# Designing a minibinder against a DUF2380 domain-containing protein

Target sequence: MKIIGLILAVYLAFSHPVNAAPRIAVLNFELRDITTLPNTPNELTRTASMKPLLEQAISKLGDYEIVQININEQNAATAGAGYLFDFDEIAAKLGRQSGAEWVVVGRHSKGSFLYSYVMAHLIGVKTESLAGNYSVELKGTHQTVTERGVSALAKKLTARIMRLSNSAS

Starting binder sequence: MSERERHLAIARSIAGKMTPEEALNYLKRIAAEIKDSEDKESAEEMVRLIESGEVDPKAGLIDILAALMDFAAREAEQ

Co-folded model of the target and the binder:
Amino acid sequence: MKIIGLILAVYLAFSHPVNAAPRIAVLNFELRDITTLPNTPNELTRTASMKPLLEQAISKLGDYEIVQININEQNAATAGAGYLFDFDEIAAKLGRQSGAEWVVVGRHSKGSFLYSYVMAHLIGVKTESLAGNYSVELKGTHQTVTERGVSALAKKLTARIMRLSNSAS
Amino acid sequence: MSERERHLAIARSIAGKMTPEEALNYLKRIAAEIKDSEDKESAEEMVRLIESGEVDPKAGLIDILAALMDFAAREAEQ
């Protein structure tokens, strides 16, 4: 009995995860189109691809845990287009409800047929506040342009997460 | 007025002097002269959308012209 208590305490200390994988939730990207041109099915598909592309790019960059936000909870939280992008505390609440530590709120901002921006707000769930605001220009509409831009965005996001996680520890 | 809004105003003035057929033909000439392969492909896609009737010729020309002015302004700032 006397040595079992020490062994258990040592075991529990060693069995606690060190540098547990950051838990990240990525929301569906919102298309904000300020052109006078119609949105084509290809453009809508392009914007819809940005969430899974970003999740894949984040996973390739390191040991991260992607957490899915319940769609019914997301729909109940938003007051309309742009709402979750503008209100950090609401985005943080969605992340907390799903066990995320970080929420990425994405926007595809289309100002031209020739170029657009893929944008992300990084929200710290514990702080309920904006931890980073990133933007990458997409020149053209080709799939490889979208993939490269989303990968660049993933690098910015993960670099920030790692810096903040290391500082907080 | 933002620089983008100013470029759109200039592009509208240019297109306003044209018929729809003239705007399409001018856009085709612009697309042929573009050297950047991604910009050229995008301008050619706009031509196809206009020819299929999905985009108004003047609206398409205005968008492309304004974007090219945006790019030129960015280069001048370097």

All structures and changes in binding described here are predicted, not measured.

## Trial 1

Does Glu41Thr + Ile64Met help or hurt the starting binder, our first reference? Its Glu41 (helix 3) has no steady target contact, while Ile64 (helix 4) rests against target Leu114.

Result: It is predicted to hurt. No reliable bound structure emerges, so contacts cannot explain the loss, and neither mutation can be singled out.

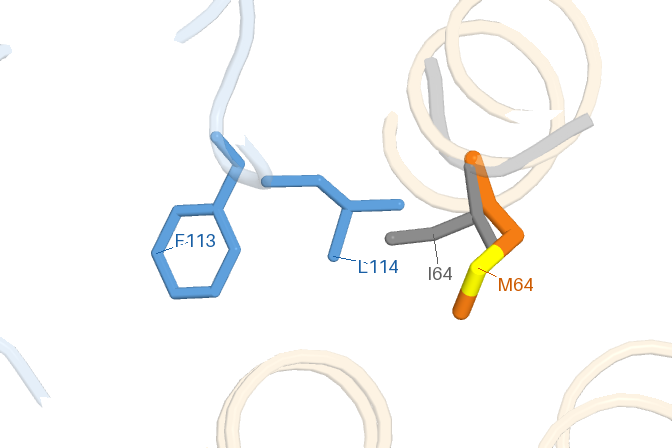
Ile64Met, with the old side chain gray, the new one orange, and target Phe113 and Leu114 blue. Only one of the repeated predictions is pictured each time, with dashes for its possible hydrogen bonds; the description keeps to bonds found in a majority of the models.

## Trial 2

Is the binder improved by Asp36His? Its loop residue Asp36 forms a salt bridge with target Lys139.

Result: It appears not; predicted binding worsens. His36 finds no steady partner, and binder Arg74 loses its hydrogen bond to target Tyr117. Removing a negative charge beside the lysine is the likely cost.

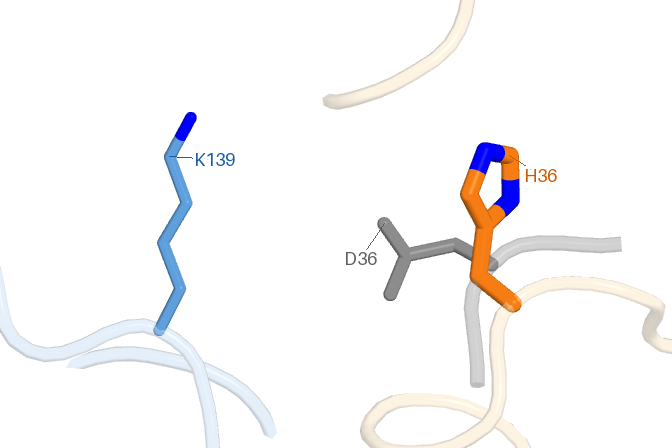
Asp36His with target Lys139.

## Trial 3

What is the net effect of Asp39Gln + Asp63Thr? Binder Asp39 (helix 3) pairs with target Lys139. Binder Asp63 (helix 4) nestles against target Leu37, Ser112 and Phe113, hydrogen-bonding to Ser112 and the Phe113 backbone.

Result: A large net loss in predicted binding. The binder cannot be placed with confidence. Disrupting either aspartate's polar contacts could be responsible.

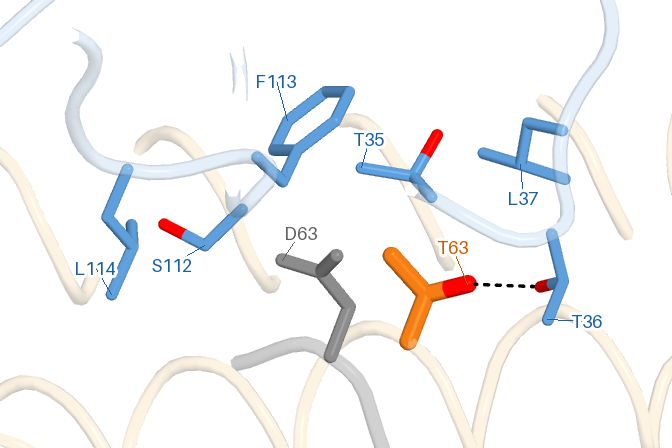
Asp63Thr with target Leu37, Ser112 and Phe113.

## Trial 4

Does Ala59Leu help or hurt? Binder Ala59, in helix 4, only grazes target Leu37.

Result: Neither, by prediction, so the reference stands. Leucine merely brushes target Thr36 and Leu37, probably burying too little surface to matter.

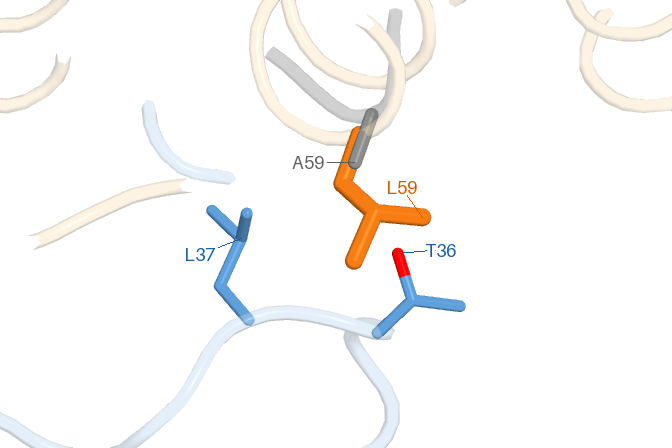
Ala59Leu with target Thr36 and Leu37.

## Trial 5

Is the binder improved by Asp63His? This replaces only the aspartate that hydrogen-bonds to target Ser112 and the Phe113 backbone.

Result: It appears not; predicted binding worsens sharply. No dependable pose is found. A small carboxylate suits hydroxyl and backbone amide donors, and the bulkier ring probably cannot reproduce that geometry.

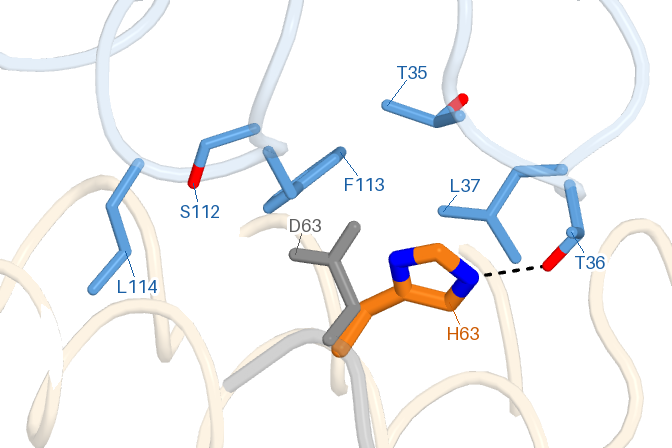
Asp63His with target Leu37, Ser112 and Phe113.

## Trial 6

What is the net effect of Ala43Leu? Binder Ala43, in helix 3, makes no lasting contact with the target.

Result: A net gain in predicted binding, and this variant becomes the reference. Leu43 reaches target Leu114, plausibly burying more nonpolar surface. Shifts elsewhere may contribute: binder Glu45 gains a hydrogen bond to target Thr141 and binder Leu49 meets target Thr40, although binder Asp39 loses its salt bridge.

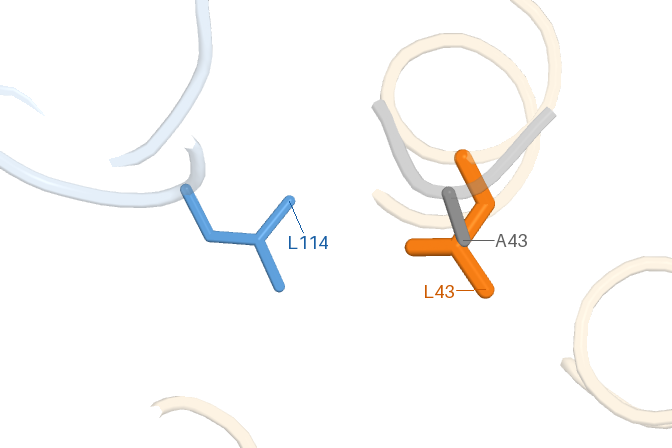
Ala43Leu with target Leu114.

## Trial 7

Does Asp39Leu + Ser42Ala help or hurt? In binder helix 3, Asp39 now lacks a steady partner, and Ser42 lightly touches target Phe113, Leu114, Gly140 and Thr141.

Result: It is predicted to help, and both mutations join the reference. Leu39 lies against target Lys139, perhaps using the lysine's hydrocarbon stem, while Ala42 stays in light contact. Binder Glu38 gains packing with target Val145, and binder Leu43 loses its packing with Leu114. The credit cannot be divided between the mutations.

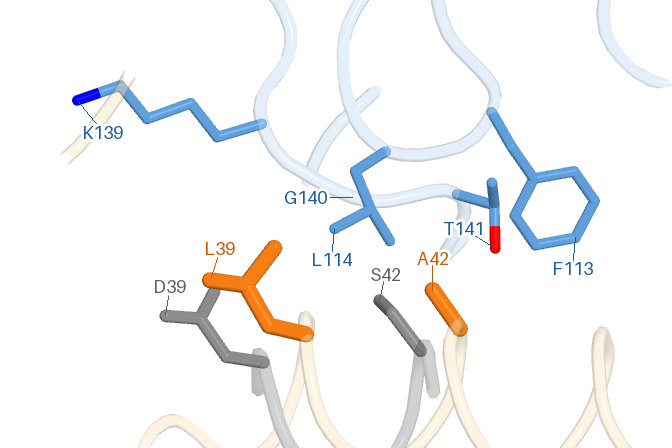
Asp39Leu + Ser42Ala with target Phe113, Leu114, Lys139 and Thr141.

## Trial 8

Is the binder improved by Glu38Asp? Its Glu38, in helix 3, leans on target Val145 and forms a salt bridge with target Arg148.

Result: It appears so; predicted binding improves, and Asp38 enters the reference. Both interactions persist, so the contacts do not explain the gain. Possibly the shorter side chain gives up less freedom on binding.

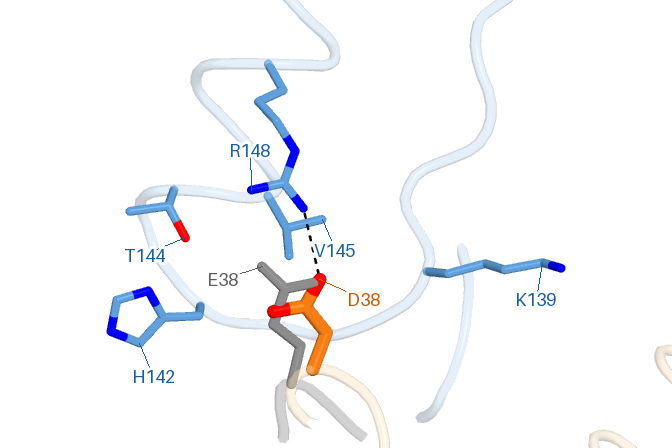
Glu38Asp with target Val145 and Arg148.

## Trial 9

What is the net effect of Asp70Met? Binder Asp70, in helix 4, sits against target Tyr115 and hydrogen-bonds to it.

Result: No net effect is predicted, and the reference is unchanged. Methionine keeps the packing without the bond. Binder Arg74 loses contact with target Tyr115 and Tyr117 and nears the like-charged Lys139, while binder Arg4 gains packing and a backbone hydrogen bond with target Ile34. These changes may cancel.

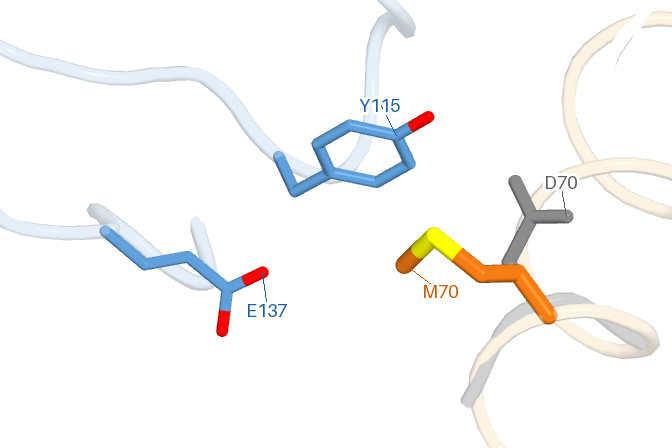
Asp70Met with target Tyr115 and Glu137.

## Trial 10

Does Asp63Phe help or hurt? Binder Asp63 still combines hydrogen bonding with packing at target Leu37, Ser112 and Phe113.

Result: It is predicted to hurt badly, leaving no trustworthy bound structure. Despite the hydrophobic neighbors, phenylalanine is probably too large, and its ring cannot replace the hydrogen bonds.

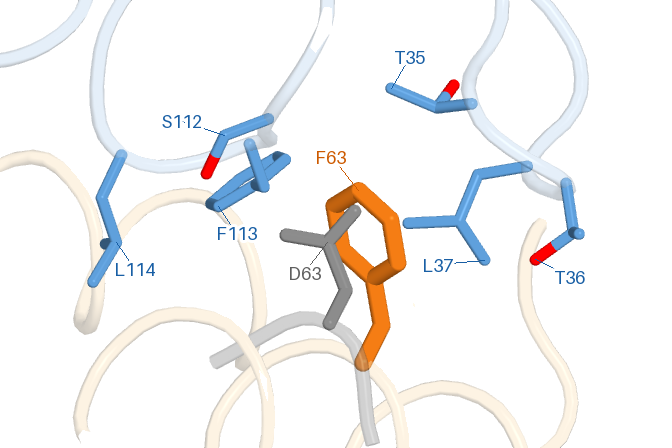
Asp63Phe with target Leu37, Ser112 and Phe113.

## Trial 11

Is the binder improved by Ala42Thr + Glu45Tyr? In helix 3, its Ala42 skims target Phe113, Leu114, Gly140 and Thr141, while its Glu45 rests on Phe113 and hydrogen-bonds to Thr141.

Result: It appears not; predicted binding worsens. Thr42 packs against Phe113 and Leu114 and hydrogen-bonds to the side chain and backbone of Thr141. Tyr45 keeps Phe113 but trades Thr141 for packing and a hydrogen bond with target Thr40. These contacts do not explain the loss, which could come from either mutation.

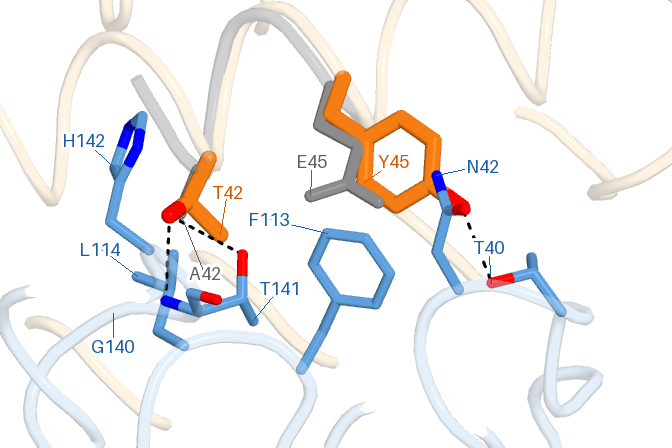
Ala42Thr + Glu45Tyr with target Thr40, Phe113, Leu114 and Thr141.

## Trial 12

What is the net effect of Ala42Glu? The binder's alanine makes only glancing contact with the target loops bearing Leu114 and Thr141.

Result: A net loss in predicted binding. Glu42 packs against both residues and hydrogen-bonds to Thr141, but binder Asp38 loses target Val145 and Arg148, and binder Leu39 loses target Lys139. Binder Arg74 also approaches that lysine's positive charge. The larger side chain seems to win its contacts by displacing more valuable ones.

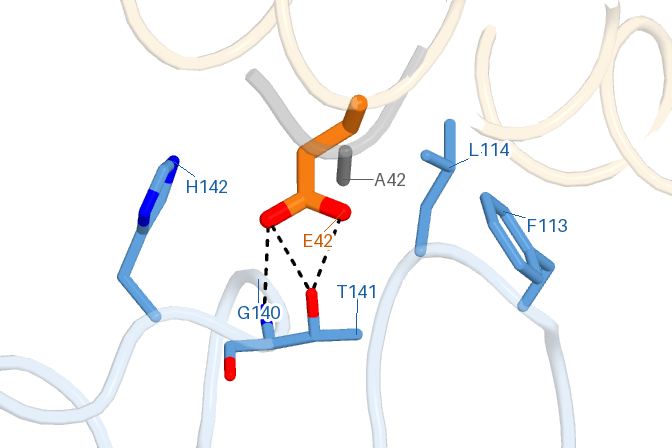
Ala42Glu with target Leu114 and Thr141.

## Trial 13

Does Leu49Ala help or hurt? Binder Leu49, in helix 3, presses against target Thr40 and Phe113.

Result: It is predicted to hurt. Ala49 holds no steady contact, presumably because a methyl group is too short to cover this patch.

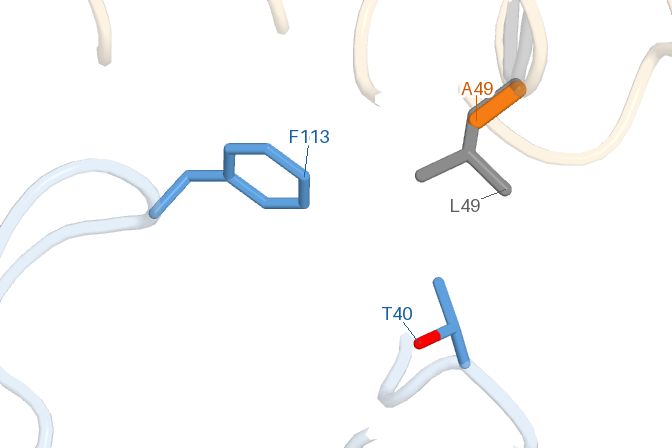
Leu49Ala with target Thr40 and Phe113.

## Trial 14

Is the binder improved by Asp70Ser? The reference's Asp70 both packs with and hydrogen-bonds to target Tyr115.

Result: It appears not; predicted binding is about the same, and Asp70 stays. Serine has no steady partner. Binder Arg74 slips off Tyr115 and nears target Lys139, while binder Arg4 again engages target Ile34. As with methionine, the aspartate's bond seems dispensable or compensated for.

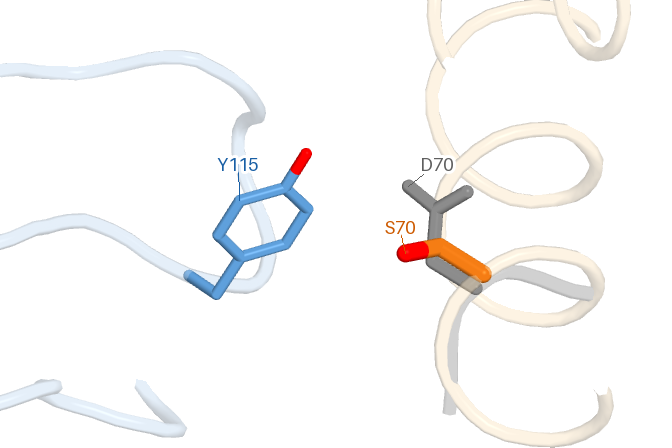
Asp70Ser with target Tyr115.

## Trial 15

What is the net effect of Leu39Pro + Glu54Ala? In the reference, Leu39 lies against target Leu114 and Lys139, and the binder's loop residue Glu54 just reaches target Pro38.

Result: A large net loss in predicted binding. Pro39 only grazes Leu114, while Ala54 still brushes Pro38. Proline is the likelier cause, since it sheds packing and tends to disrupt helices, but it is not tested alone.

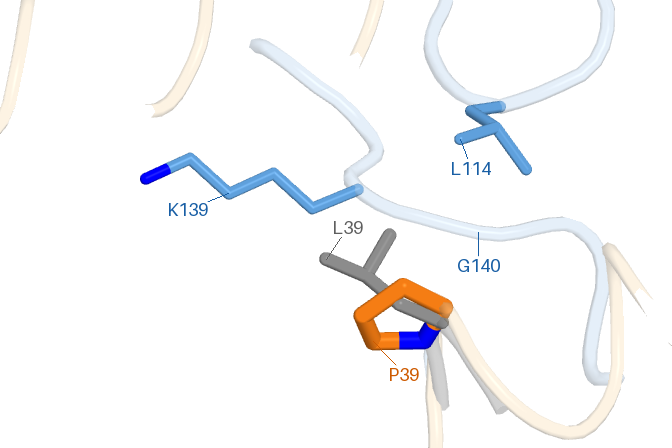
Leu39Pro with target Leu114, Lys139 and Gly140.

## Trial 16

Does Glu54Arg help or hurt? It reverses the charge of a binder loop residue in faint contact with target Pro38.

Result: Neither, by prediction, so the reference is kept. Arg54 only skims target Pro38 and Pro41, suggesting that charge matters little here.

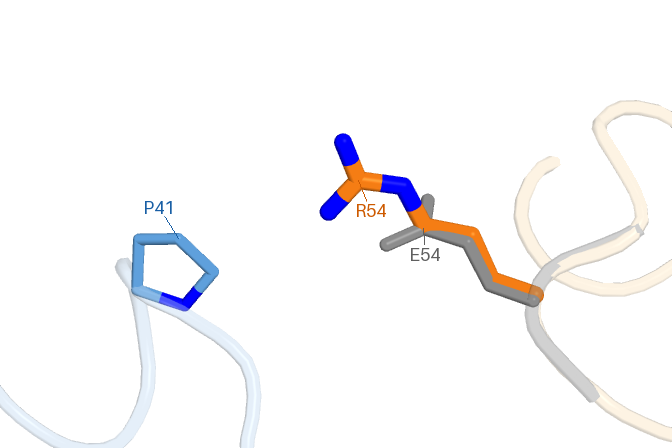
Glu54Arg with target Pro41.

## Trial 17

Is the binder improved by Asp38Val? Its Asp38 rests on target Val145 and pairs with target Arg148.

Result: It appears not; predicted binding worsens. Valine makes only slight contact with target Lys139, Gly140 and Val145. The likely cost is the salt bridge and packing that both aspartate and glutamate provide.

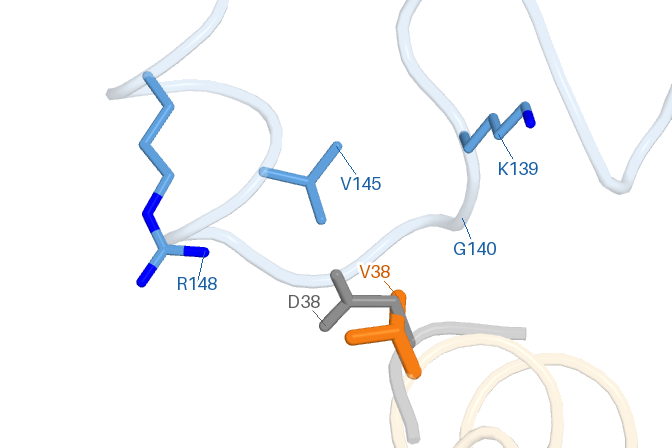
Asp38Val with target Lys139, Val145 and Arg148.

## The final design and what the target wants

The best design carries Glu38Asp + Asp39Leu + Ser42Ala + Ala43Leu. It is predicted to bind far better than the start, with a confidently modelled interface.

Final sequence: MSERERHLAIARSIAGKMTPEEALNYLKRIAAEIKDSDLKEALEEMVRLIESGEVDPKAGLIDILAALMDFAAREAEQ

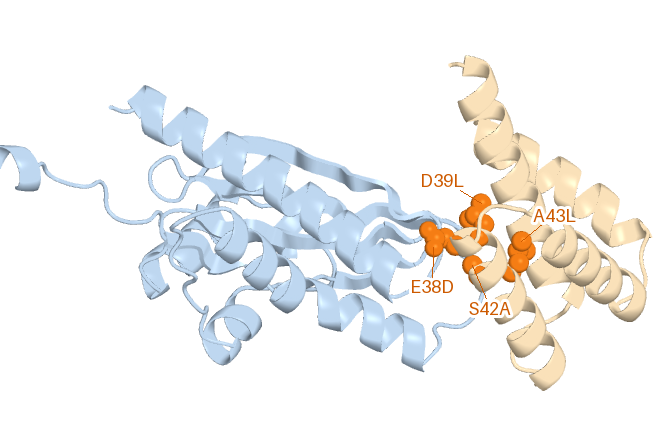
The final complex, with the target pale blue, the binder pale orange and the mutated side chains as orange spheres.

Above all, the predictions favor aspartate at binder position 63, hydrogen-bonded to target Ser112 and the Phe113 backbone. They also favor nonpolar cover for target Phe113, Leu114 and Tyr115. Binder Leu49 has the most direct support, with Met46, Ile64, Ala67, Leu68 and Phe71 adding to the modelled surface.

Along binder helix 3, they favor an acid at 38, preferably aspartate, facing target Arg148. Leucine at 39 and alanine at 42 are supported as a pair. Leucine at 43 is favored when introduced, although its direct contact does not persist. Binder positions 54, 59 and 70 tolerate the single mutations tried, without benefit.

The predictions argue against rings at 63, a shortened side chain at 49, removal of the acid at 38 or, in the starting design, at 36, and probably proline at 39. Both variants with larger polar residues at 42 also fare worse despite new hydrogen bonds, so an added contact should be weighed against what it may displace.